Editing a helical minibinder against a bacterial FMN reductase

The target is an NAD(P)H-dependent FMN reductase from Actinomycetota, or possibly one domain of it.

Target sequence: MAKPVLQIIVGSTRPGRVGRAIAHWFRDRAEQRGDFDVELIDLAEVALPFMDEPHHPRLKQYVNAHTKEWSATVERGDAYVFVTPEYNHSFTAVTKNALDYLHQEWQHKAAGFVSYGGVSGGTRAVNGLRQVVSTLKMVPIVEAVNIPFFPQFIGEDGTVTPNDVMNQSADAMLDELAKLTGALSALRAA

Starting binder, 84 residues: HHHHHLSEQEIAFRMQSAIVLKSLAQLVRDKRRRDGGSSPEAEEALRLVLDYMQRQFERERRNGLLDDDDDDDDDFLRRRRRRR

The two are predicted to dock like this:
């Protein structure tokens, strides 16, 4: 049986961002388990323009090459983890834009969240994301990684040095994602 | 009319869960139509997803009980259990 595909989506693009390093740590954790085929997707590299499709995404009548490529990429995924900072009590514009481009590709797939920020650890960003992904008919899980005061975990070489809470939270999230993805994949199959 | 017993976070969780449950019910209904009836595999998968959501809903309810400070006449069943 082929492993389900977990797509880890890096939801920041600014120069000096740390979200890719955090996503690499989570990717390494996920890969060590062996229950997913793991793909890291950096929205800075996907480089979607602001939503420019003329038809409602629910119709799946995409006209732009970048949308067709994004659709094919997301369609490979069986589950998703969104990695986001907290900007202005919310998640990033680039993440919202990437979600807004598609519709059917997201449906009935589990979503987990890795957030980071100051005192809240990005929990307010997650609250906003949960509303969006629920509306897109994804299944958001409550097990999450929230990283407060994140700079302390970034080493001099730019890699993440996790603490026990980060690792335990990642394991709990990945446990639930694996179980739920199995059930949801069965429901989607004809 | 006791809608003030729930925190804003609990209300949001219930609304999000309702959206998700509705979409899953539609998926199961569409699958039954295509297959000409129940699929034991699809029914088991739905049961596992619903069980997960039920456990998370109950976990969220228990956490919310510590923040709920309005319980004067909130539960007729609790009054009956106390009288046993």
């Amino acid at each position: 049986m082929a492993k389900p595909v977990l797509q880890i989506i890096v939801g920041s693009t600014r120069p000096g961002r740390v979200g890719r390093a955090i996503a690499h740590w989570f990717r390494d954790r996920a890969e060590q388990r062996g229950d997913f085929d793991v793909e890291l997707i950096d929205l800075a590299e996907v480089a979607l323009p602001f939503m420019d499709e003329p038809h409602h995404p629910r119709l799946k009548q995409y006209v732009n090459a970048h949308t067709k490529e994004w659709s094919a990429t997301v369609e490979r995924g069986d589950a998703y983890v969104f990695v986001t900072p907290e900007y202005n009590h919310s998640f990033t514009a680039v993440t919202k834009n990437a979600l807004d481009y598609l519709h059917q590709e997201w449906q009935h797939k589990a979503a987990g969240f890795v957030s980071y920020g100051g005192v809240s650890g990005g929990t307010r960003a997650v609250n906003g994301l949960r509303q969006v992904v629920s509306t897109l008919k994804m299944v958001p899980i409550v097990e999450a990684v929230n990283i407060p005061f994140f700079p302390q975990f970034i080493g001099e070489d730019g890699t993440v040095t996790p603490n026990d809470v980060m690792n335990q939270s990642a394991d709990a999230m990945l446990d639930e994602l694996a179980k739920l993805t199995g059930a949801l994949s069965a429901l989607r199959a004809a | 009319h006791h809608h003030h017993h729930l925190s804003e976070q609990e209300i949001a969780f219930r609304m999000q869960s309702a959206i998700v449950l509705k979409s899953l019910a539609q998926l199961v209904r569409d699958k039954r139509r295509r297959d000409g009836g129940s699929s034991p595999e699809a029914e088991e998968a739905l049961r596992l997803v619903l069980d997960y959501m039920q456990r998370q809903f109950e976990r969220e309810r228990r956490n919310g009980l510590l923040d709920d400070d309005d319980d004067d006449d909130d539960d007729f069943l609790r009054r009956r259990r106390r009288r046993r």

The site on the target combines a helix (Arg130 to Thr135), the following loop (Lys137 to Glu143), nearby His108, and the last helix and tail (Glu176 to Ala190). The binder faces it with two helices. Residues numbered above 100 always belong to the target.

Both the structures and the effect of each edit come from computational prediction, not measurement. Each round edits the best design so far, called the baseline, and only improvements are carried forward.

Round 1 tries p.Leu24Phe/p.Leu27Ile, and predicted affinity falls. On the binder's first helix, Leu27 rests against the target's His108 and Leu187, while Leu24 grazes the same patch. The edited binder cannot be placed reliably, so crowding by the ring or a poor fit of the beta-branched isoleucine is only a guess.

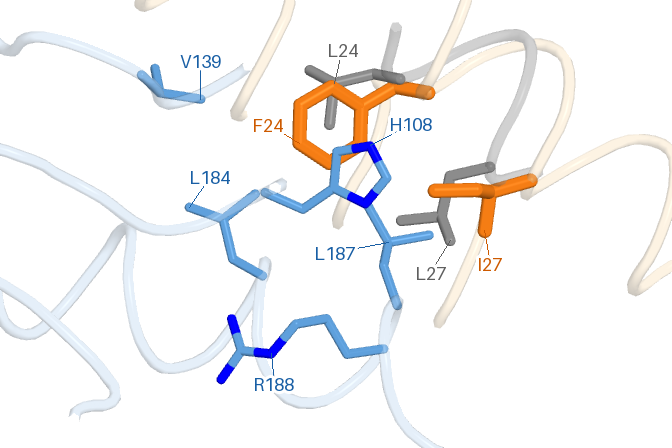
The p.Leu24Phe/p.Leu27Ile edits, with old side chains in gray, new ones in orange, and target residues including His108, Leu184 and Leu187 in blue. These views use one predicted model apiece and draw its polar contacts as dashes; the text counts only contacts that most of the models share.

Round 2, p.Gln16Tyr/p.Ser23Leu/p.Ala42Leu, is computed to be strongly unfavorable. In the baseline, Gln16 lies against Arg130, Gln131 and Ser134, Ser23 meets Lys137, and Ala42 on the second helix just reaches Leu187. All three side chains grow, but with no dependable model of the new complex, none can be singled out.

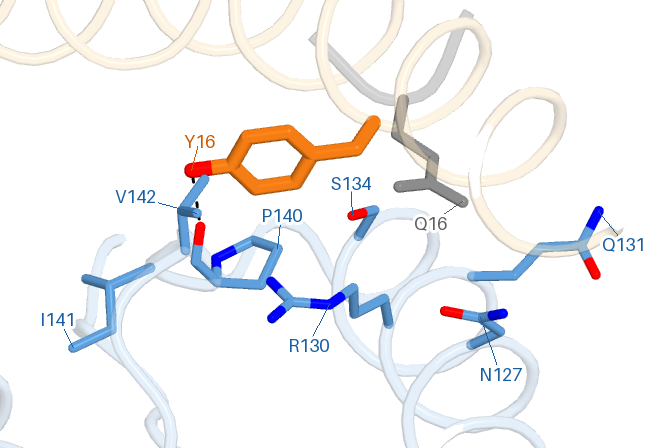
The p.Gln16Tyr edit near target Arg130, Gln131 and Ser134.

Round 3 brings p.Leu27Trp/p.Lys31Phe, which is expected to hurt. It replaces both the leucine lying on His108 and Leu187 and a lysine that hydrogen bonds to the Ala189 backbone. The resulting binding geometry is uncertain, though a phenylalanine side chain cannot make that bond.

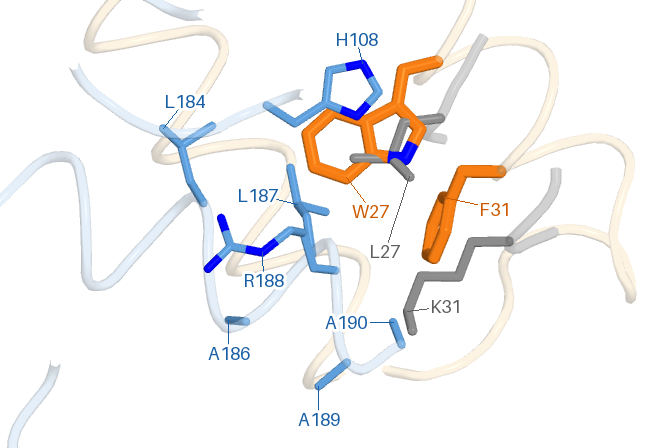
The p.Leu27Trp/p.Lys31Phe edits with target His108, Leu187 and Ala189.

Round 4 takes p.Ala42Leu alone, and predicted affinity rises. Where alanine grazed Leu187, leucine reaches Ala190. The binder shifts, and Lys31 trades its Ala189 hydrogen bond for bonds to the Arg188 and Ala190 backbones. A better hold on the target's tail may outweigh the contacts lost by Ala45 and Tyr52. Leu42 joins the baseline, which suggests that round 2's trouble involved its other edits.

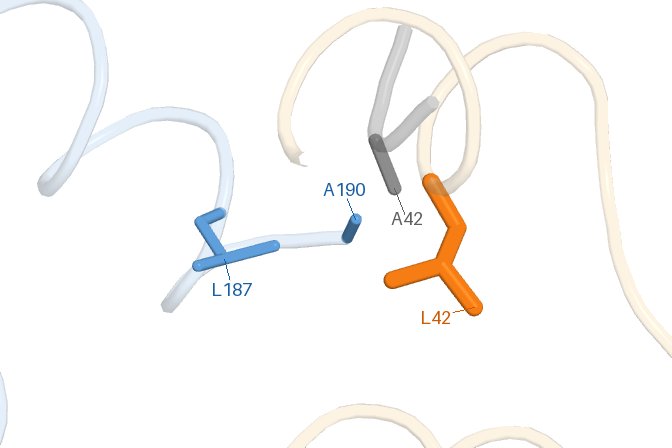
The p.Ala42Leu edit with target Leu187 and Ala190.

In round 5, p.Val20Ala/p.Glu60Asn is computed to be unfavorable. Val20 on the first helix sits against Ser134 and Val139, and Glu60 on the second against Val142. Their shorter replacements only skim the target's loop, so lost packing at either position could be responsible.

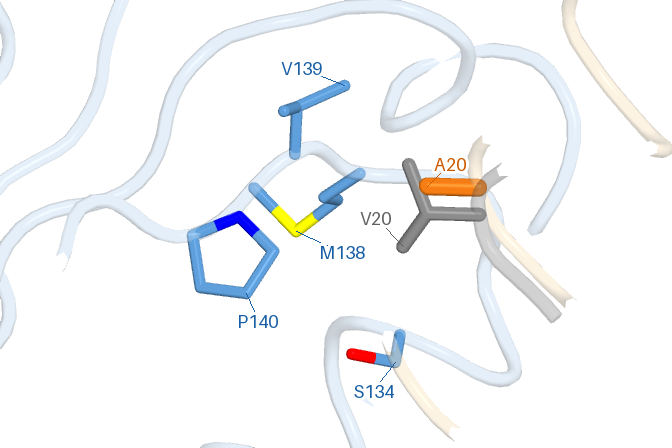
The p.Val20Ala edit beside target Ser134, Met138 and Val139.

Round 6 tests p.Ser23Glu, and predicted affinity falls sharply. Because Ser23 touches the target's Lys137, a glutamate might seem to offer a salt bridge, yet no trustworthy arrangement emerges. The spot may be too tight for a larger, charged group.

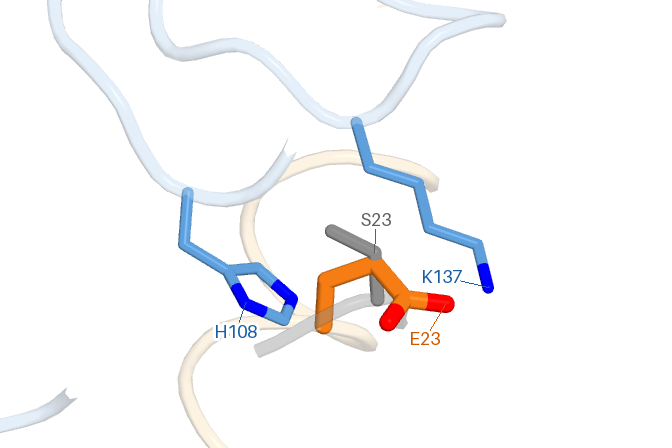
The p.Ser23Glu edit with target His108 and Lys137.

Round 7, p.Gln16Asn/p.Ser17Met/p.Arg59His, is expected to help. Asn16 keeps Gln131 and Ser134 but lets go of Arg130. His59 rests on Val142 where arginine paired with Glu143, and position 17 has no consistent partner before or after. The binder also resettles: Ser23 hydrogen bonds to His108, and Val28 and Lys31 lean on Leu187, while Lys31 releases Arg188 and Ala190. The gain may come from this overall fit, and all three edits enter the baseline.

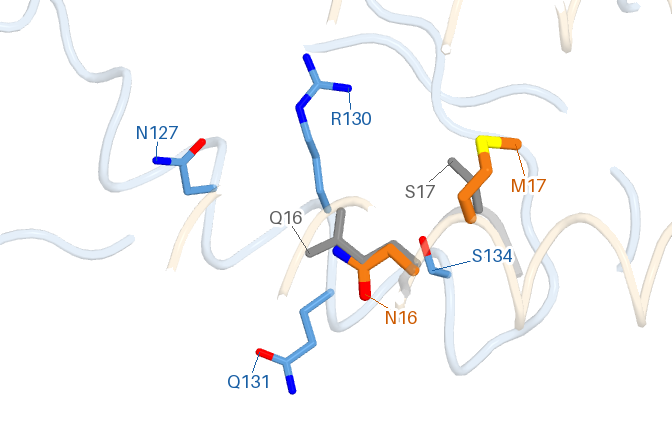
The p.Gln16Asn/p.Ser17Met edits near target Arg130, Gln131 and Ser134.

With p.Val20Ala/p.Leu24Asn in round 8, predicted affinity falls steeply. Val20, now against Ser134 and Pro140, loses its contacts on becoming alanine, and the binder moves. Asn24 puts a polar amide beside the nonpolar Val139 and Leu184. Both edits plausibly weaken the hydrophobic middle of the interface.

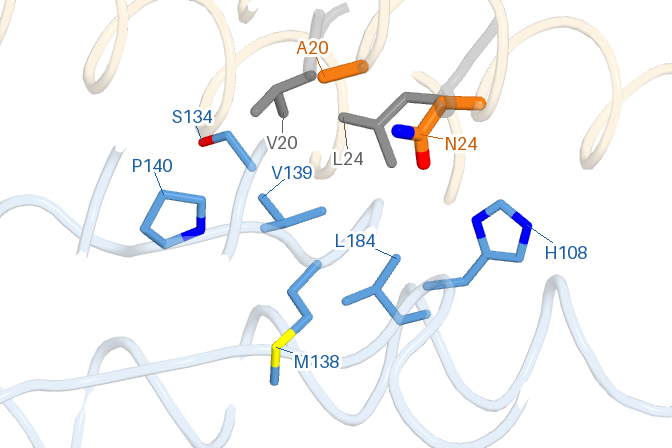
The p.Val20Ala/p.Leu24Asn edits with target Ser134, Val139, Pro140 and Leu184.

Round 9 is p.Arg55Lys, computed to be unfavorable. Arg55 on the second helix forms a salt bridge with Glu176, despite the like charge of Lys179 nearby. Lysine keeps the charge but finds no lasting partner here, perhaps because it lacks arginine's reach and broad hydrogen-bonding tip.

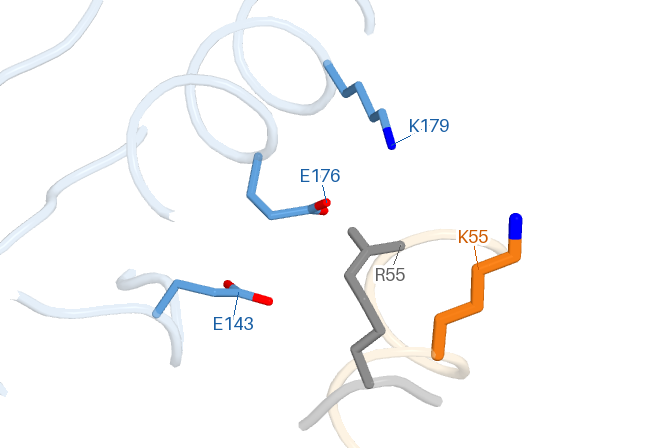
The p.Arg55Lys edit with target Glu143, Glu176 and Lys179.

Round 10 tries p.Leu48His/p.Gln56Arg, which is expected to hurt considerably. Gln56 only brushes the target's loop, whereas Arg56 gains a salt bridge to Glu143. But the more polar His48 loses leucine's packing against Lys179 and Ala183, and the first helix gives up the contacts it gained in round 7. A new salt bridge apparently cannot offset all this.

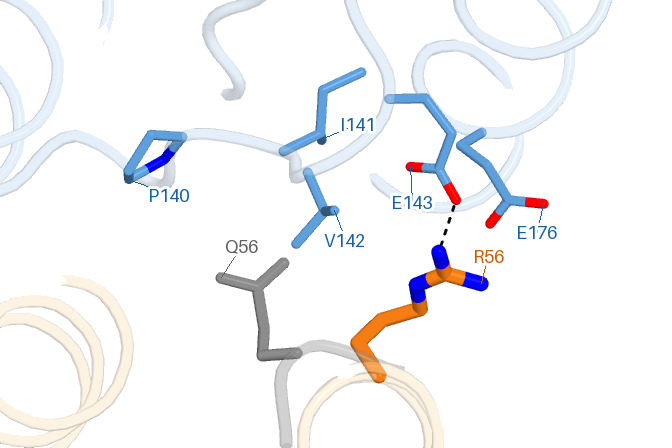
The p.Gln56Arg edit near target Pro140, Val142 and Glu143.

In round 11, p.Leu27Met makes predicted affinity fall. Methionine retains His108 and Leu187 but not Arg188, and Val28 and Lys31 slip off Leu187. Leucine's branched shape may seat this patch better than a flexible chain does.

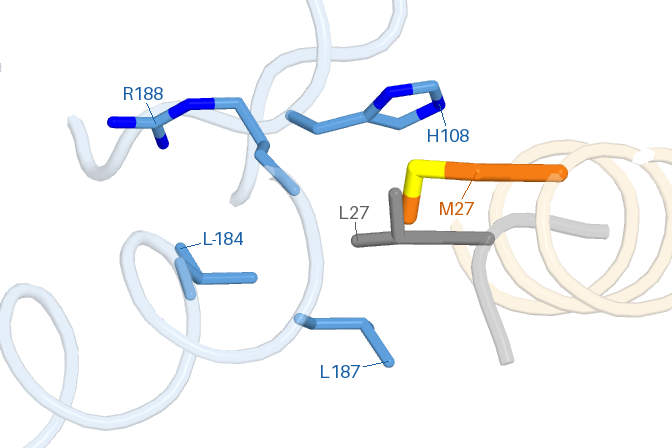
The p.Leu27Met edit with target His108, Leu187 and Arg188.

Round 12, p.Asn16Gln/p.Gln56Phe, is computed to be very unfavorable. The restored Gln16 meets Arg130 instead of Gln131 and Ser134, while Phe56 turns a light touch on the loop into packing against Val142. These modest differences do not explain so large a drop.

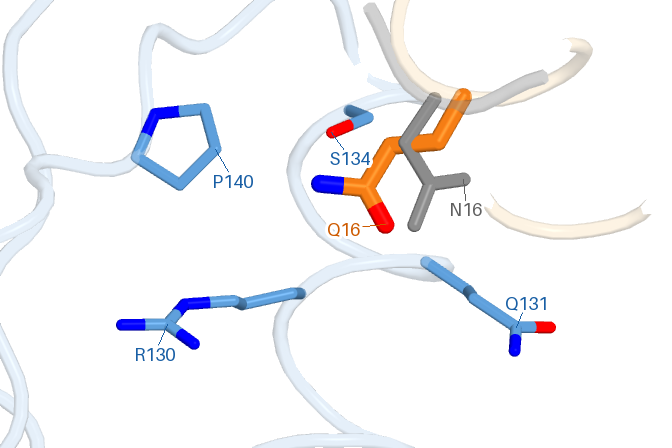
The p.Asn16Gln edit beside target Arg130, Gln131 and Ser134.

Round 13 applies p.Lys31Leu/p.Arg55Lys, and predicted affinity falls a long way. Leu31 loses the hydrogen bond to Ala189 and hardly reaches Leu187, and the binder's Arg34 loses its bonds to both backbones. This time Lys55 pairs with both Glu143 and Glu176. That points toward the loosened tail, although p.Arg55Lys was also unfavorable alone.

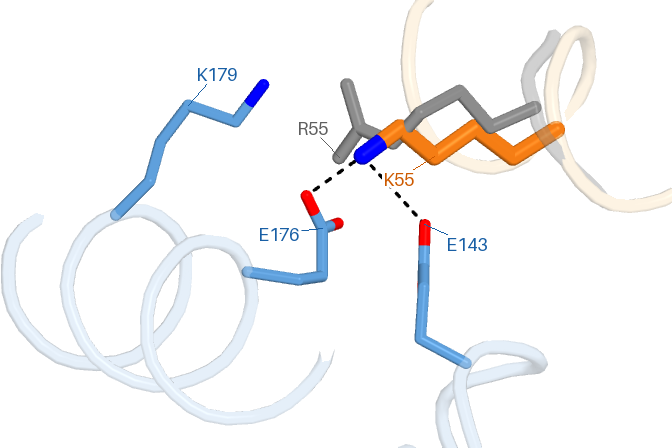
The p.Arg55Lys edit among target Glu143, Glu176 and Lys179.

Round 14 brings p.Leu48Ile/p.Tyr52Trp, computed to be favorable. Ile48 keeps Lys179 and Ala183 and adds Leu180. Like tyrosine, Trp52 lies on Val139, Ile141 and Leu180 and hydrogen bonds to the Pro140 backbone. Together they may fill the nonpolar space between the target's loop and last helix more completely. Both are kept.

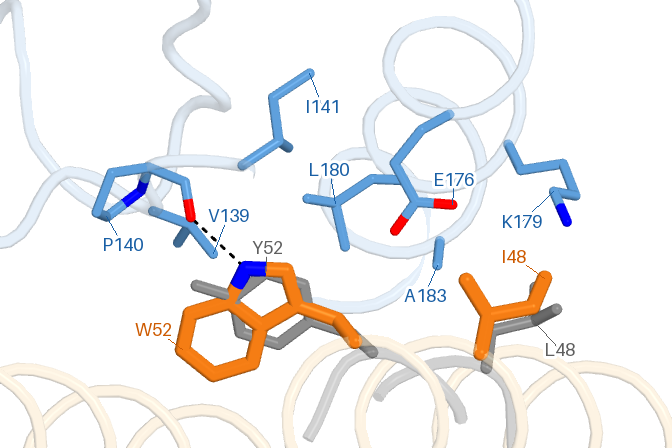
The p.Leu48Ile/p.Tyr52Trp edits with target Val139, Pro140, Ile141 and Leu180.

Round 15 tests p.Asn63Met, and predicted affinity is essentially unchanged. Neither side chain engages the target consistently from this end of the second helix, so the baseline keeps asparagine.

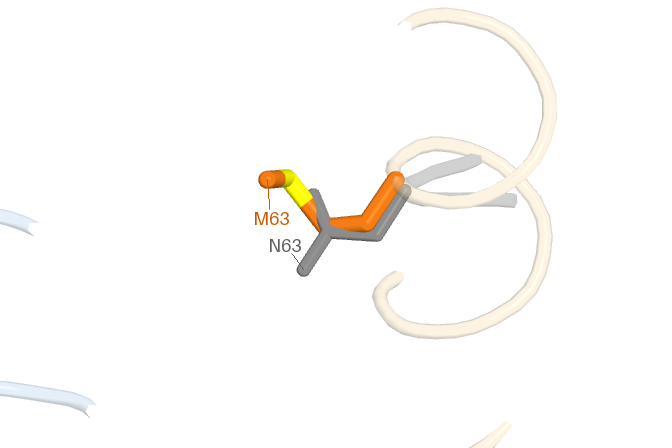
The p.Asn63Met edit, with no target residue near enough to draw.

The best design is the one from round 14, carrying p.Gln16Asn/p.Ser17Met/p.Ala42Leu/p.Leu48Ile/p.Tyr52Trp/p.Arg59His. Its predicted affinity is far above that of the starting binder, and its interface is modelled with confidence.

Final binder: HHHHHLSEQEIAFRMNMAIVLKSLAQLVRDKRRRDGGSSPELEEALRIVLDWMQRQFEHERRNGLLDDDDDDDDDFLRRRRRRR

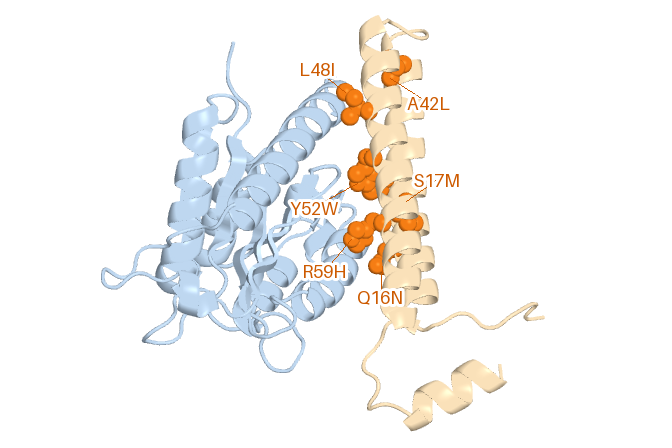
The final complex, with the target in pale blue, the binder in pale orange, and side chains that differ from the start as orange spheres.

Against this target, the predictions favor a well-fitted hydrophobic center. On the binder's first helix, Val20, Leu24, Leu27 and Val28 cover the surface from Val139 to Leu187. On the second, Ile48 and Trp52, tested only together, pack around Leu180, and leucine is preferred to alanine at 42. Around this center they favor specific polar residues: a small Ser23 by His108, Lys31 and Arg34 donating hydrogen bonds to the target's tail, and Arg55 facing Glu143 and Glu176. Asn16 and His59 line the edges, though neither was tested alone.

The predictions argue against glutamate at 23, methionine at 27 and lysine at 55. With less certainty, since these edits came in combinations, they also discourage shrinking Val20, putting polar groups at 24 or 48, enlarging Gln56, adding aromatic rings along the first helix's contact face, and making position 31 nonpolar.